The target was an ArsR family transcriptional regulator from a Candidatus Bathyarchaeota archaeon.

Target sequence: MLKILFGDNALTKILDFFLENRFWDYTKTDVAREAEVSRVQLYRVWPILEKLRIVKPSRKIGATVLYKANTESPIFKKLSELALEIASKAHEETIKEEEKVAVPVEA

Starting minibinder: MSKKAIKLYKEIAELVEKYVKDPELQKLIKEIGKAAHKPPKEILKKLEEFMEKFKKLRVKVEEKSGASPEDLEIIYEIQAKLSRLQFLLQAAQ

Predicted complex (target, then binder):
Amino acid sequence: MLKILFGDNALTKILDFFLENRFWDYTKTDVAREAEVSRVQLYRVWPILEKLRIVKPSRKIGATVLYKANTESPIFKKLSELALEIASKAHEETIKEEEKVAVPVEA
Amino acid sequence: MSKKAIKLYKEIAELVEKYVKDPELQKLIKEIGKAAHKPPKEILKKLEEFMEKFKKLRVKVEEKSGASPEDLEIIYEIQAKLSRLQFLLQAAQ
């Protein structure tokens, strides 16, 4: 999760959304709702994502375009590697905390 | 699976049992639960099979004339939780 390293803002919320939700496609409205950003914030960030080819169009329903993570993008791949490494470190720290709370018992 | 992943699986299974009438999806979600003690790689294989079949259901509902906003919201909620579970399992490998 990039927000842990880079801060919790519109860009990192949307990036983390696509990094965690790469299997599906979404409308821009869906992205804004799920990433918990305003439509104004989404529209400000969206050109950056397209320019770096982090997202791509997937299909259309009527006039509405659905988008998905561009998993073939070198930039997306590097962000994905970073996000998984961050998530793996957070998982290891959670396990260590749970082990410290365990009460040793001698019967 | 981790405690967070197990909680998320249970939320998904409840929604699928209540709202998804597809018998194959009902069977697959139970199979994922039975595999909960297996390595994350094996759970992911079953989860991705479920997600592929669920994708077809999503498309049918989205293209259905008169599809209700409530039905779409339930599908999108399940979708979001599936993605989170997939990511948690990938990070645990």
């Amino acid at each position: 999760m990039l927000k842990i390293l880079f801060g919790d803002n519109a860009l990192t919320k949307i990036l983390d959304f696509f990094l965690e939700n790469r299997f599906w496609d979404y409308t821009k409205t869906d992205v804004a709702r799920e990433a918990e950003v305003s439509r104004v914030q989404l529209y400000r960030v969206w050109p950056i994502l397209e320019k770096l080819r982090i997202v791509k169009p997937s299909r259309k329903i009527g006039a509405t375009v659905l988008y998905k993570a561009n998993t073939e993008s070198p930039i997306f791949k590097k962000l994905s590697e970073l996000a998984l490494e961050i998530a793996s470190k957070a998982h290891e720290e959670t396990i260590k905390e749970e082990e410290k709370v365990a009460v040793p018992v001698e019967a | 699976m981790s405690k967070k992943a197990i909680k998320l699986y249970k939320e998904i299974a409840e929604l699928v049992e209540k709202y998804v009438k597809d018998p194959e999806l009902q069977k697959l979600i139970k199979e994922i639960g039975k595999a909960a003690h297996k390595p994350p790689k094996e759970i992911l294989k079953k989860l991705e099979e479920f997600m592929e079949k669920f994708k077809k259901l999503r498309v049918k509902v989205e293209e259905k004339s008169g599809a209700s906003p409530e039905d779409l919201e339930i599908i999108y909620e399940i979708q979001a939780k599936l993605s989170r579970l997939q990511f948690l399992l990938q990070a645990a490998q």

All structures and binding effects described here were computed with a model, and none was measured.

According to the structural model, the first variant, E62A with Y76R, decreased binding relative to the starting design, our initial reference. Binder Glu62, on helix 3, had formed a salt bridge with target Arg59 and rested against target Ile61, while Tyr76, on binder helix 4, had no stable partner. The variant could not be placed on the target with confidence. Losing the salt bridge was a plausible cause, although the two edits could not be separated.

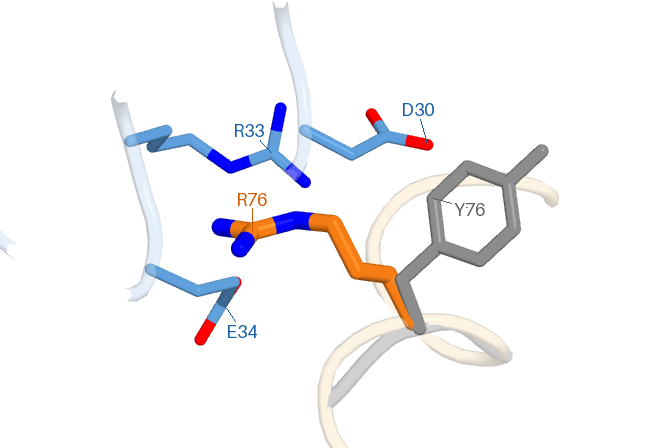
Y76R near target Asp30, Arg33 and Glu34, overlaid on the reference pose, with the old side chain gray, the new one orange and target residues blue. The close-ups each come from a single predicted structure, whose polar contacts are dashed; the text follows the consensus of the predictions, so the two can differ.

What E62R with F87H did, basically, was reduce predicted binding. The first edit put a positive charge where an acid had paired with target Arg59. The second replaced Phe87, which reached from binder helix 4 to target Glu20, Leu84 and Ala87, with a smaller, more polar ring. No reliable pose emerged, and either charge repulsion or poorer hydrophobic packing could have been responsible.

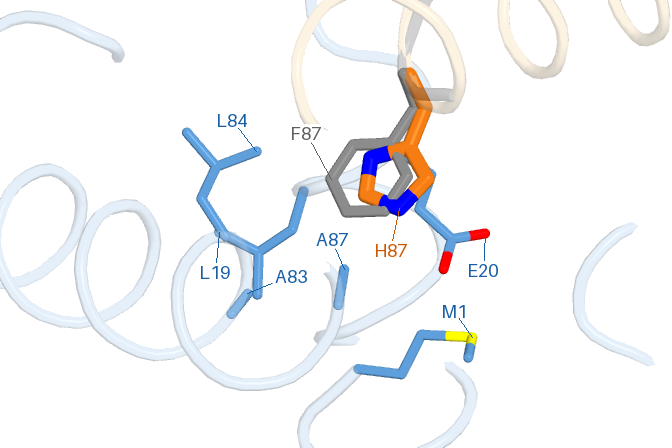
F87H overlaid on the reference pose, near target Glu20, Leu84 and Ala87.

Compared with the reference, the binder carrying K30E and F50Y showed a loss of predicted affinity. Neither Lys30 on binder helix 2 nor Phe50 on helix 3 had touched the target consistently, yet the variant's placement became uncertain. The contacts did not explain this result.

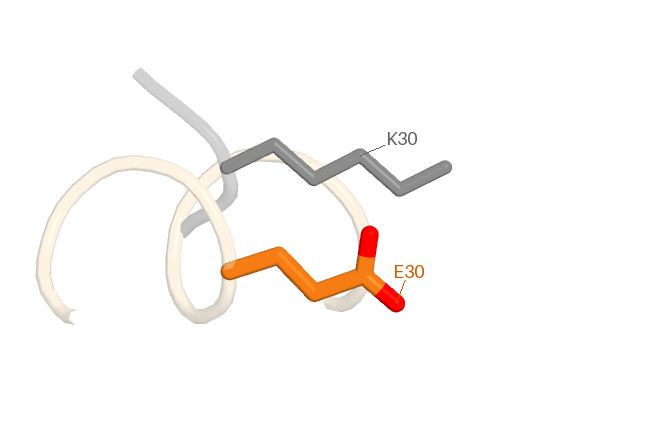
K30E, with no target residue near enough to draw.

With K10E and Q90K, the model suggested, binding would probably be compromised. Lys10 on binder helix 1 had no regular target partner, and Gln90 on helix 4 only grazed target Leu84. The model found no convincing arrangement for the complex. A lysine at 90 might have been unwelcome near target Arg22, but the old contacts offered little to go on.

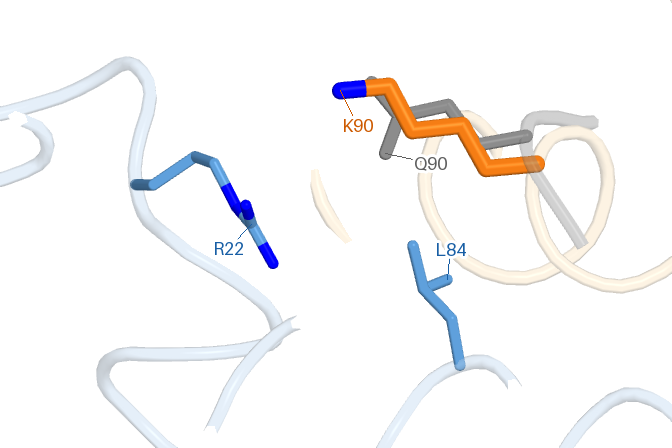
Q90K beside target Arg22 and Leu84.

F87K alone made predicted binding weaker and left the pose unresolved. The binder's phenyl ring had covered target Leu84 and Ala87 along with Glu20. Lysine could in principle have paired with that glutamate, but a flexible, charged chain is a poor cover for aliphatic side chains. I took this patch to prefer a broad nonpolar face, which also fitted the earlier variant with histidine there.

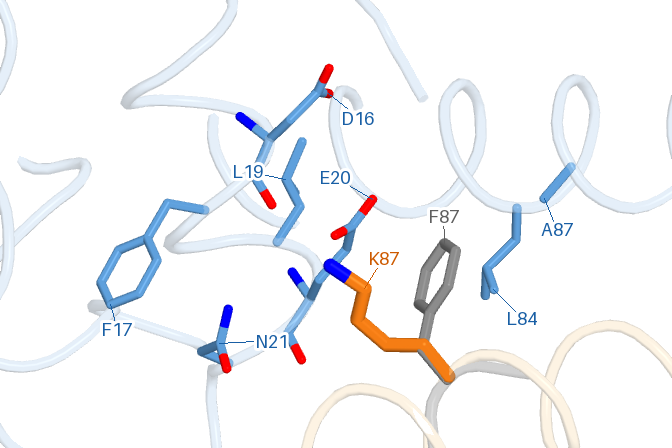
F87K overlaid on the reference pose, among target Leu19, Glu20, Leu84 and Ala87.

In the structural model, E62L decreased binding to the target. Leucine could conceivably have kept the binder's contact with target Ile61, but it could not form the salt bridge to target Arg59, and no dependable pose was found. Alanine, arginine and leucine at 62 had now all appeared in weaker variants, and this single edit was the clearest sign that the negative charge mattered.

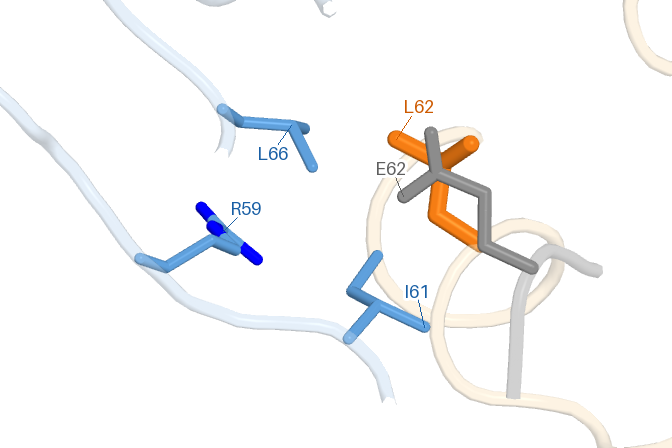
E62L near target Arg59, Ile61 and Leu66.

The computed effect of Q79L was, basically, to reduce binding. Gln79, on binder helix 4, had lain against target Trp24 and made a backbone hydrogen bond to it. A side-chain swap need not break a backbone bond, but the leucine variant could not be positioned reliably. Perhaps glutamine's shape or polar tip helped seat the helix against the tryptophan.

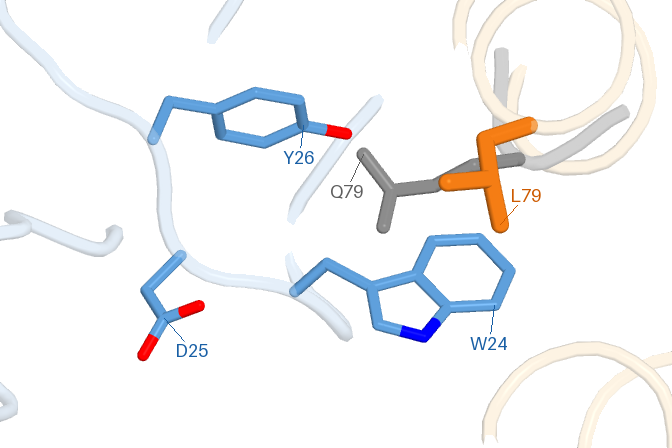
Q79L beside target Trp24, Asp25 and Tyr26.

Relative to the reference, the binder carrying R58A showed a gain in predicted affinity. Arg58, on binder helix 3, had looked useful, with a salt bridge to target Asp25 and a hydrogen bond to that residue's backbone, but it also sat close to the positive target Arg59. Ala58 made no lasting contact, while binder Glu63 gained a salt bridge to target Arg59 and packing against Ile61. Relief of repulsion and the new pairing apparently outweighed the lost bonds. This variant became the reference.

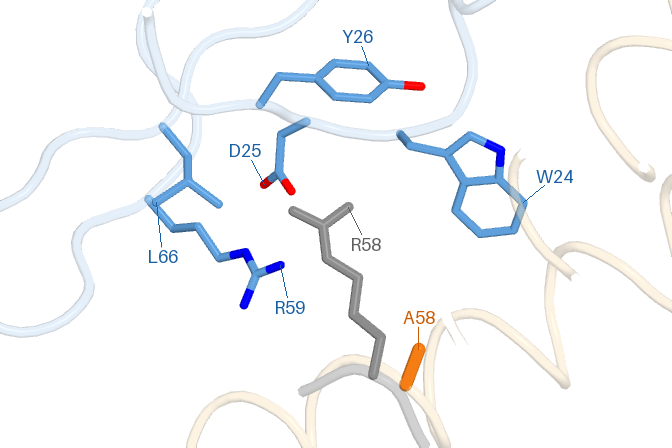
R58A near target Trp24, Asp25 and Arg59.

With S83E added, binding was predicted to be severely compromised. Ser83, on binder helix 4, had nestled against target Asn21 and hydrogen-bonded to target Trp24. Glutamate is longer and charged, so it may have crowded this site or been repelled by nearby target Glu20. Without a trustworthy pose, I could not tell which.

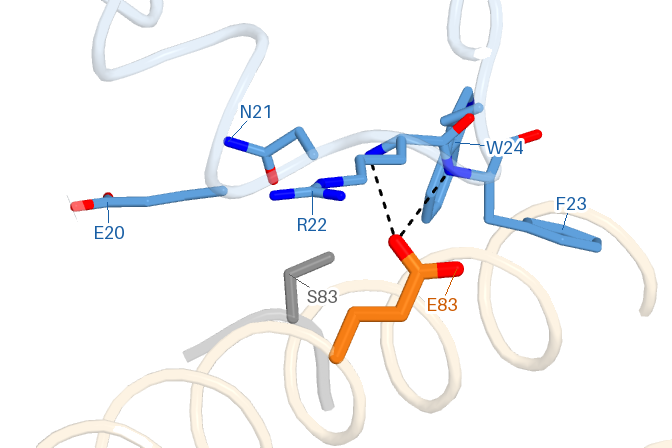
S83E among target Glu20, Asn21 and Trp24.

Q86K with F87Y made modelled binding much weaker, with no well-defined pose. Gln86, on binder helix 4, had only brushed target Phe23, whereas binder Phe87 lay on target Glu20, Leu84 and Ala87. Burying a tyrosine hydroxyl there could be costly, in keeping with the other polar replacements at 87, although the new lysine may have shared the blame.

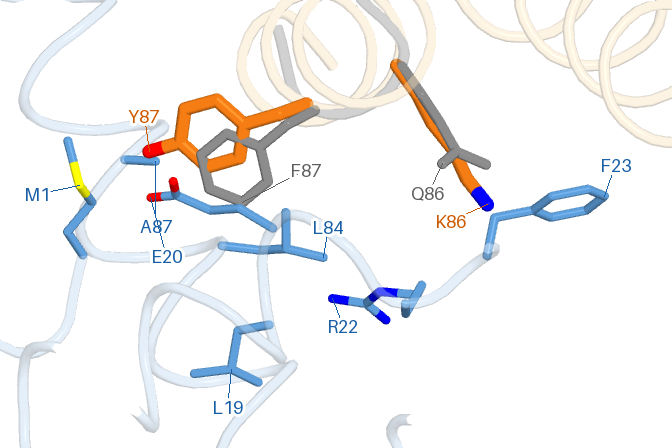
F87Y and Q86K overlaid on the reference pose, near target Glu20, Arg22, Phe23, Leu84 and Ala87.

According to the model, Q79M decreased binding. Methionine is unbranched like glutamine and often sits well on aromatic rings, yet substituting it for the binder's Gln79 beside target Trp24 left the complex ill defined. Taken with Q79L, this suggested that hydrophobic bulk was no substitute for the amide.

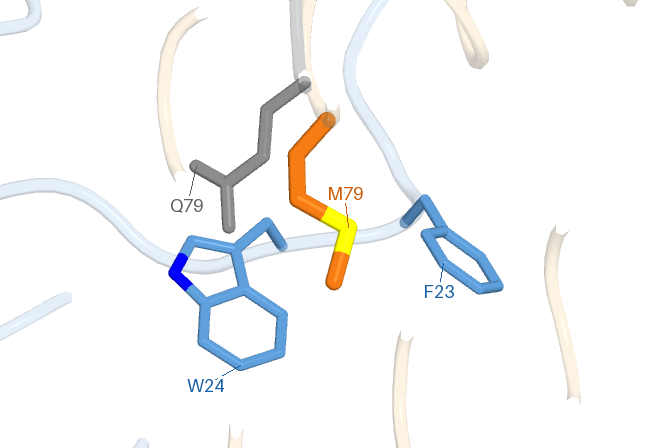
Q79M beside target Phe23 and Trp24.

What M51Q with Q93M did was sharply reduce predicted binding. Met51, on binder helix 3, had lain across target Phe23 and Trp24, while Gln93, at the binder's C terminus, hardly reached target Ser88. The model could not settle on a placement. I suspected the loss of methionine's nonpolar contact with the aromatic pair, but neither edit was tested alone.

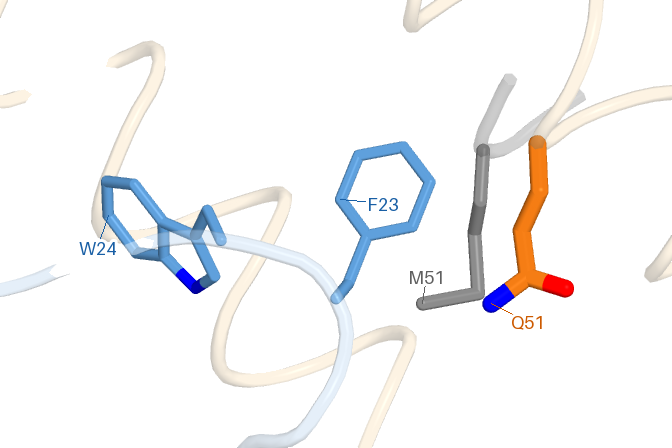
M51Q beside target Phe23 and Trp24.

Against the reference, the binder carrying F54L showed a large loss of predicted affinity. Phe54, on binder helix 3, had pressed against target Trp24, and with leucine no credible pose remained. Since leucine is also hydrophobic, the site seemed to need the reach or flat face of the ring. The reference still carried only R58A.

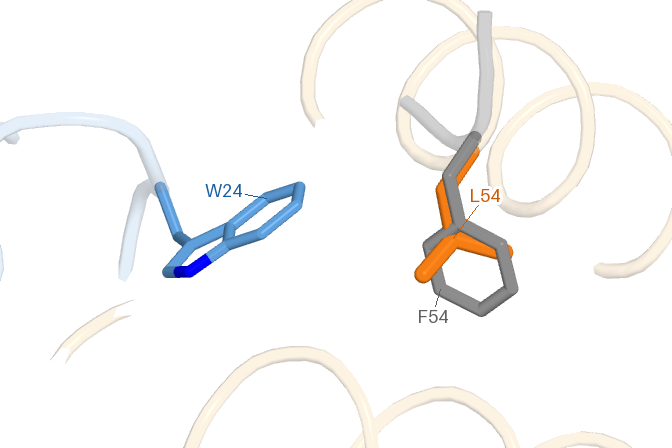
F54L overlaid on the reference pose, next to target Trp24.

With E70K and A80K, the model indicated, binding would probably be improved. Both lay on binder helix 4, and position 70 had no persistent target contact before or after. Lys80, however, reached target Glu34 to form a salt bridge where alanine had no partner. Binder Tyr76 also engaged, leaning on target Tyr26 and Glu34 and hydrogen-bonding to the latter. The contacts pointed to A80K without isolating it, and both edits were carried forward.

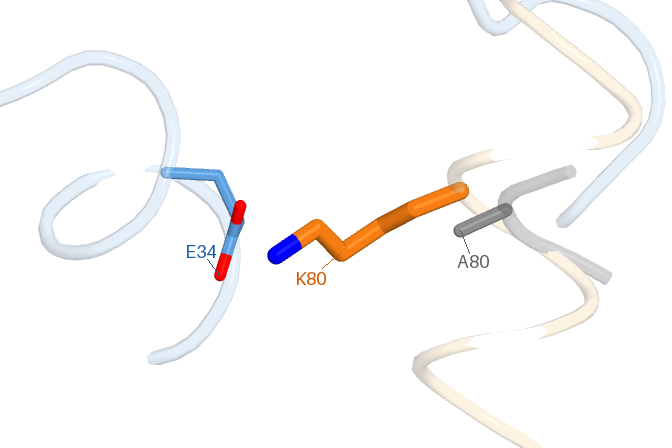
A80K and target Glu34.

V59H made predicted binding much stronger. Val59, on binder helix 3, had scarcely met target Arg59, whereas histidine both lay against it and hydrogen-bonded to it. A neutral imidazole suits arginine, offering a flat surface and an acceptor nitrogen. Elsewhere, binder Phe87 picked up target Met1, and like-charge approaches disappeared between binder Lys55 and target Lys68 and between binder Glu62 and target Asp25. His59 joined the reference.

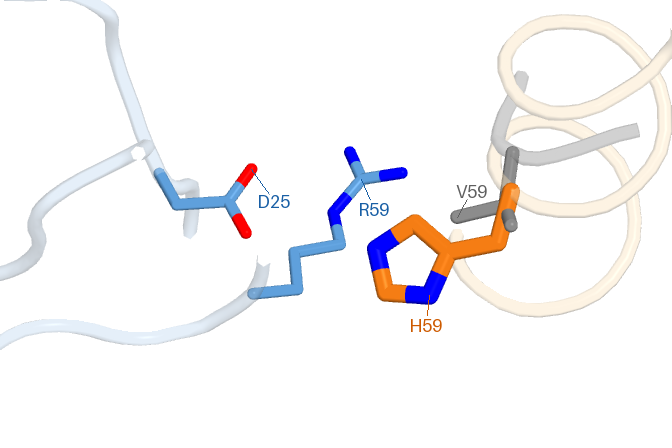
V59H near target Asp25 and Arg59.

The structural model had K55A decreasing binding. Lys55, on binder helix 3, had contacted both target Phe23 and Trp24, and alanine retained only Trp24. Lysine's long methylene chain can serve as a packing surface for aromatic rings, so shortening it probably left Phe23 less well covered.

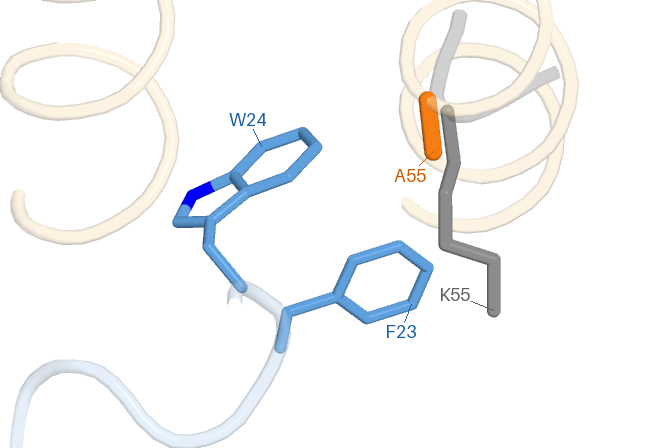
K55A beside target Phe23 and Trp24.

What L8E did, in the calculation, was reduce binding. Position 8, on binder helix 1, made no sustained target contact as either residue, so the interface gave no explanation. A charge there may have disturbed the binder's own helical packing.

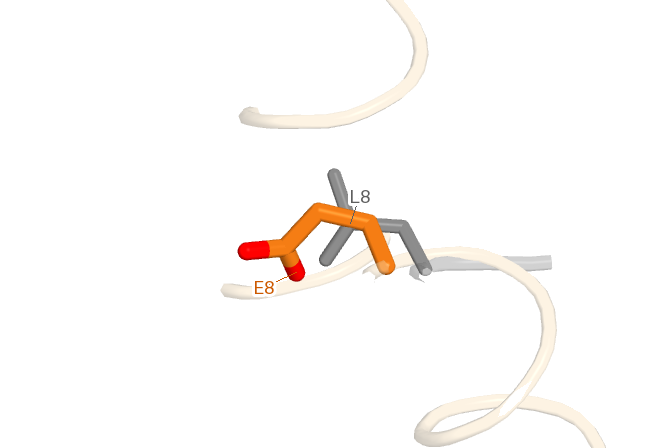
L8E, with no target residue within drawing range.

In comparison with the reference, the binder carrying R84K and Q90M gained predicted affinity. On binder helix 4, position 84 had no steady partner as arginine or lysine. Gln90 by now rested on target Leu84, and methionine kept that contact while extending to target Arg22. Binder Phe87 also gained target Leu19. A flexible nonpolar chain plausibly suited the leucine and the arginine's aliphatic stem, where the earlier lysine had brought a like charge. The credit could not be divided, and both edits were kept.

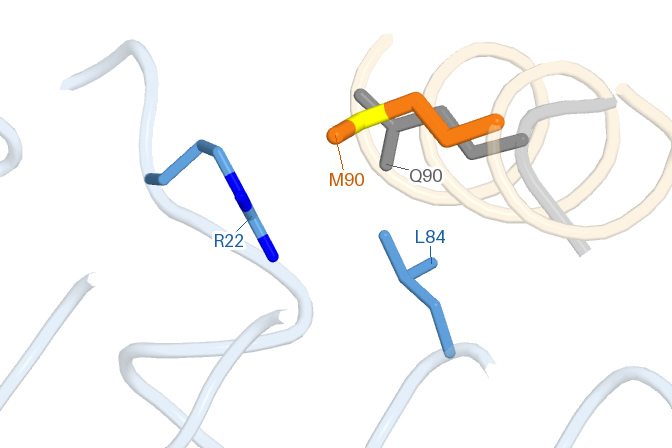
Q90M beside target Arg22 and Leu84.

With F54R and S83A, binding was expected to be badly compromised. Binder Arg54 only skimmed target Trp24, where phenylalanine had packed, and binder Ala83 stayed against target Asn21 but lost serine's hydrogen bond to Trp24. That tryptophan also lost its packing with binder Met51 and its backbone hydrogen bond with binder Gln79, and binder Tyr76 lost a hydrogen bond to target Arg33. New contacts from binder Ala58 and His59 to Trp24 evidently did not compensate. Together, the edits seemed to dismantle the tryptophan's pocket.

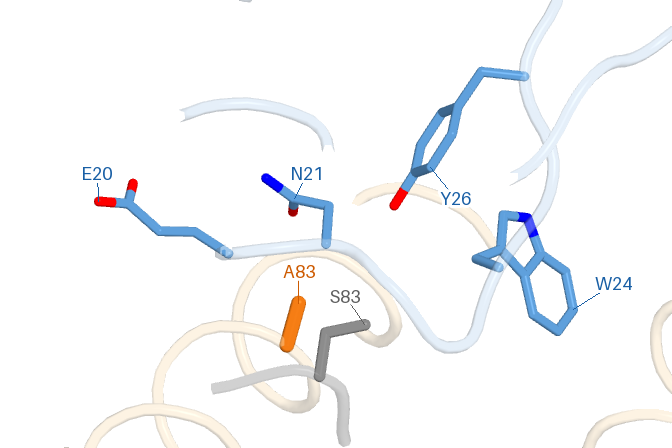
S83A among target Glu20, Asn21, Trp24 and Tyr26.

The best design overall carried R58A, V59H, E70K, A80K, R84K and Q90M. It had a confidently modelled interface and was predicted to bind far better than the starting design.

Final sequence: MSKKAIKLYKEIAELVEKYVKDPELQKLIKEIGKAAHKPPKEILKKLEEFMEKFKKLAHKVEEKSGASPKDLEIIYEIQKKLSKLQFLLMAAQ

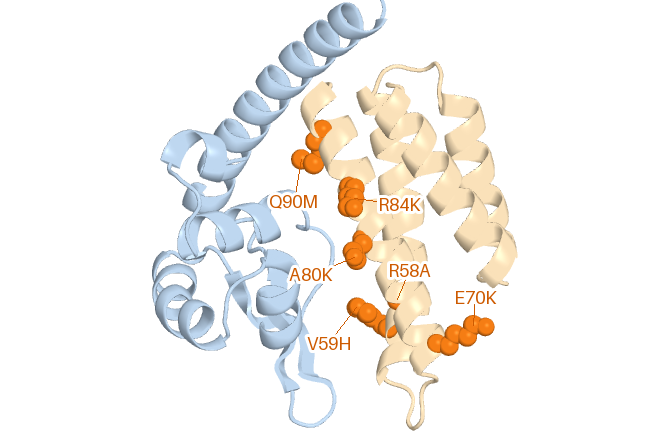
The whole final complex, with the target pale blue, the binder pale orange and side chains that differ from the start as orange spheres.

What the predictions favored, above all, was a close fit of binder helices 3 and 4 around target Phe23 and Trp24. On the binder, that meant a nonpolar Met51, an aromatic Phe54, a long side chain at 55, glutamine at 79 and a small hydrogen-bonding Ser83, with further packing from Glu52 and Leu82, which were never varied. The patch around target Leu84 and Ala87 favored nonpolar cover from binder Phe87, joined by Met90 and Ala91. Target Arg59 was best met by binder His59, Glu62 and Glu63, with alanine at 58, and target Glu34 by binder Lys80 and Tyr76.

The predictions argued against positive charge near target Arg59, even at binder position 58, where it made a salt bridge of its own. They also disfavored removing the binder's acid at 62, shrinking 54 or 55, making 79 hydrophobic, or placing glutamate at 83 or, away from the interface, at 8. Polar replacements at 87 and 51 looked best avoided too, although apart from F87K that evidence came from paired edits.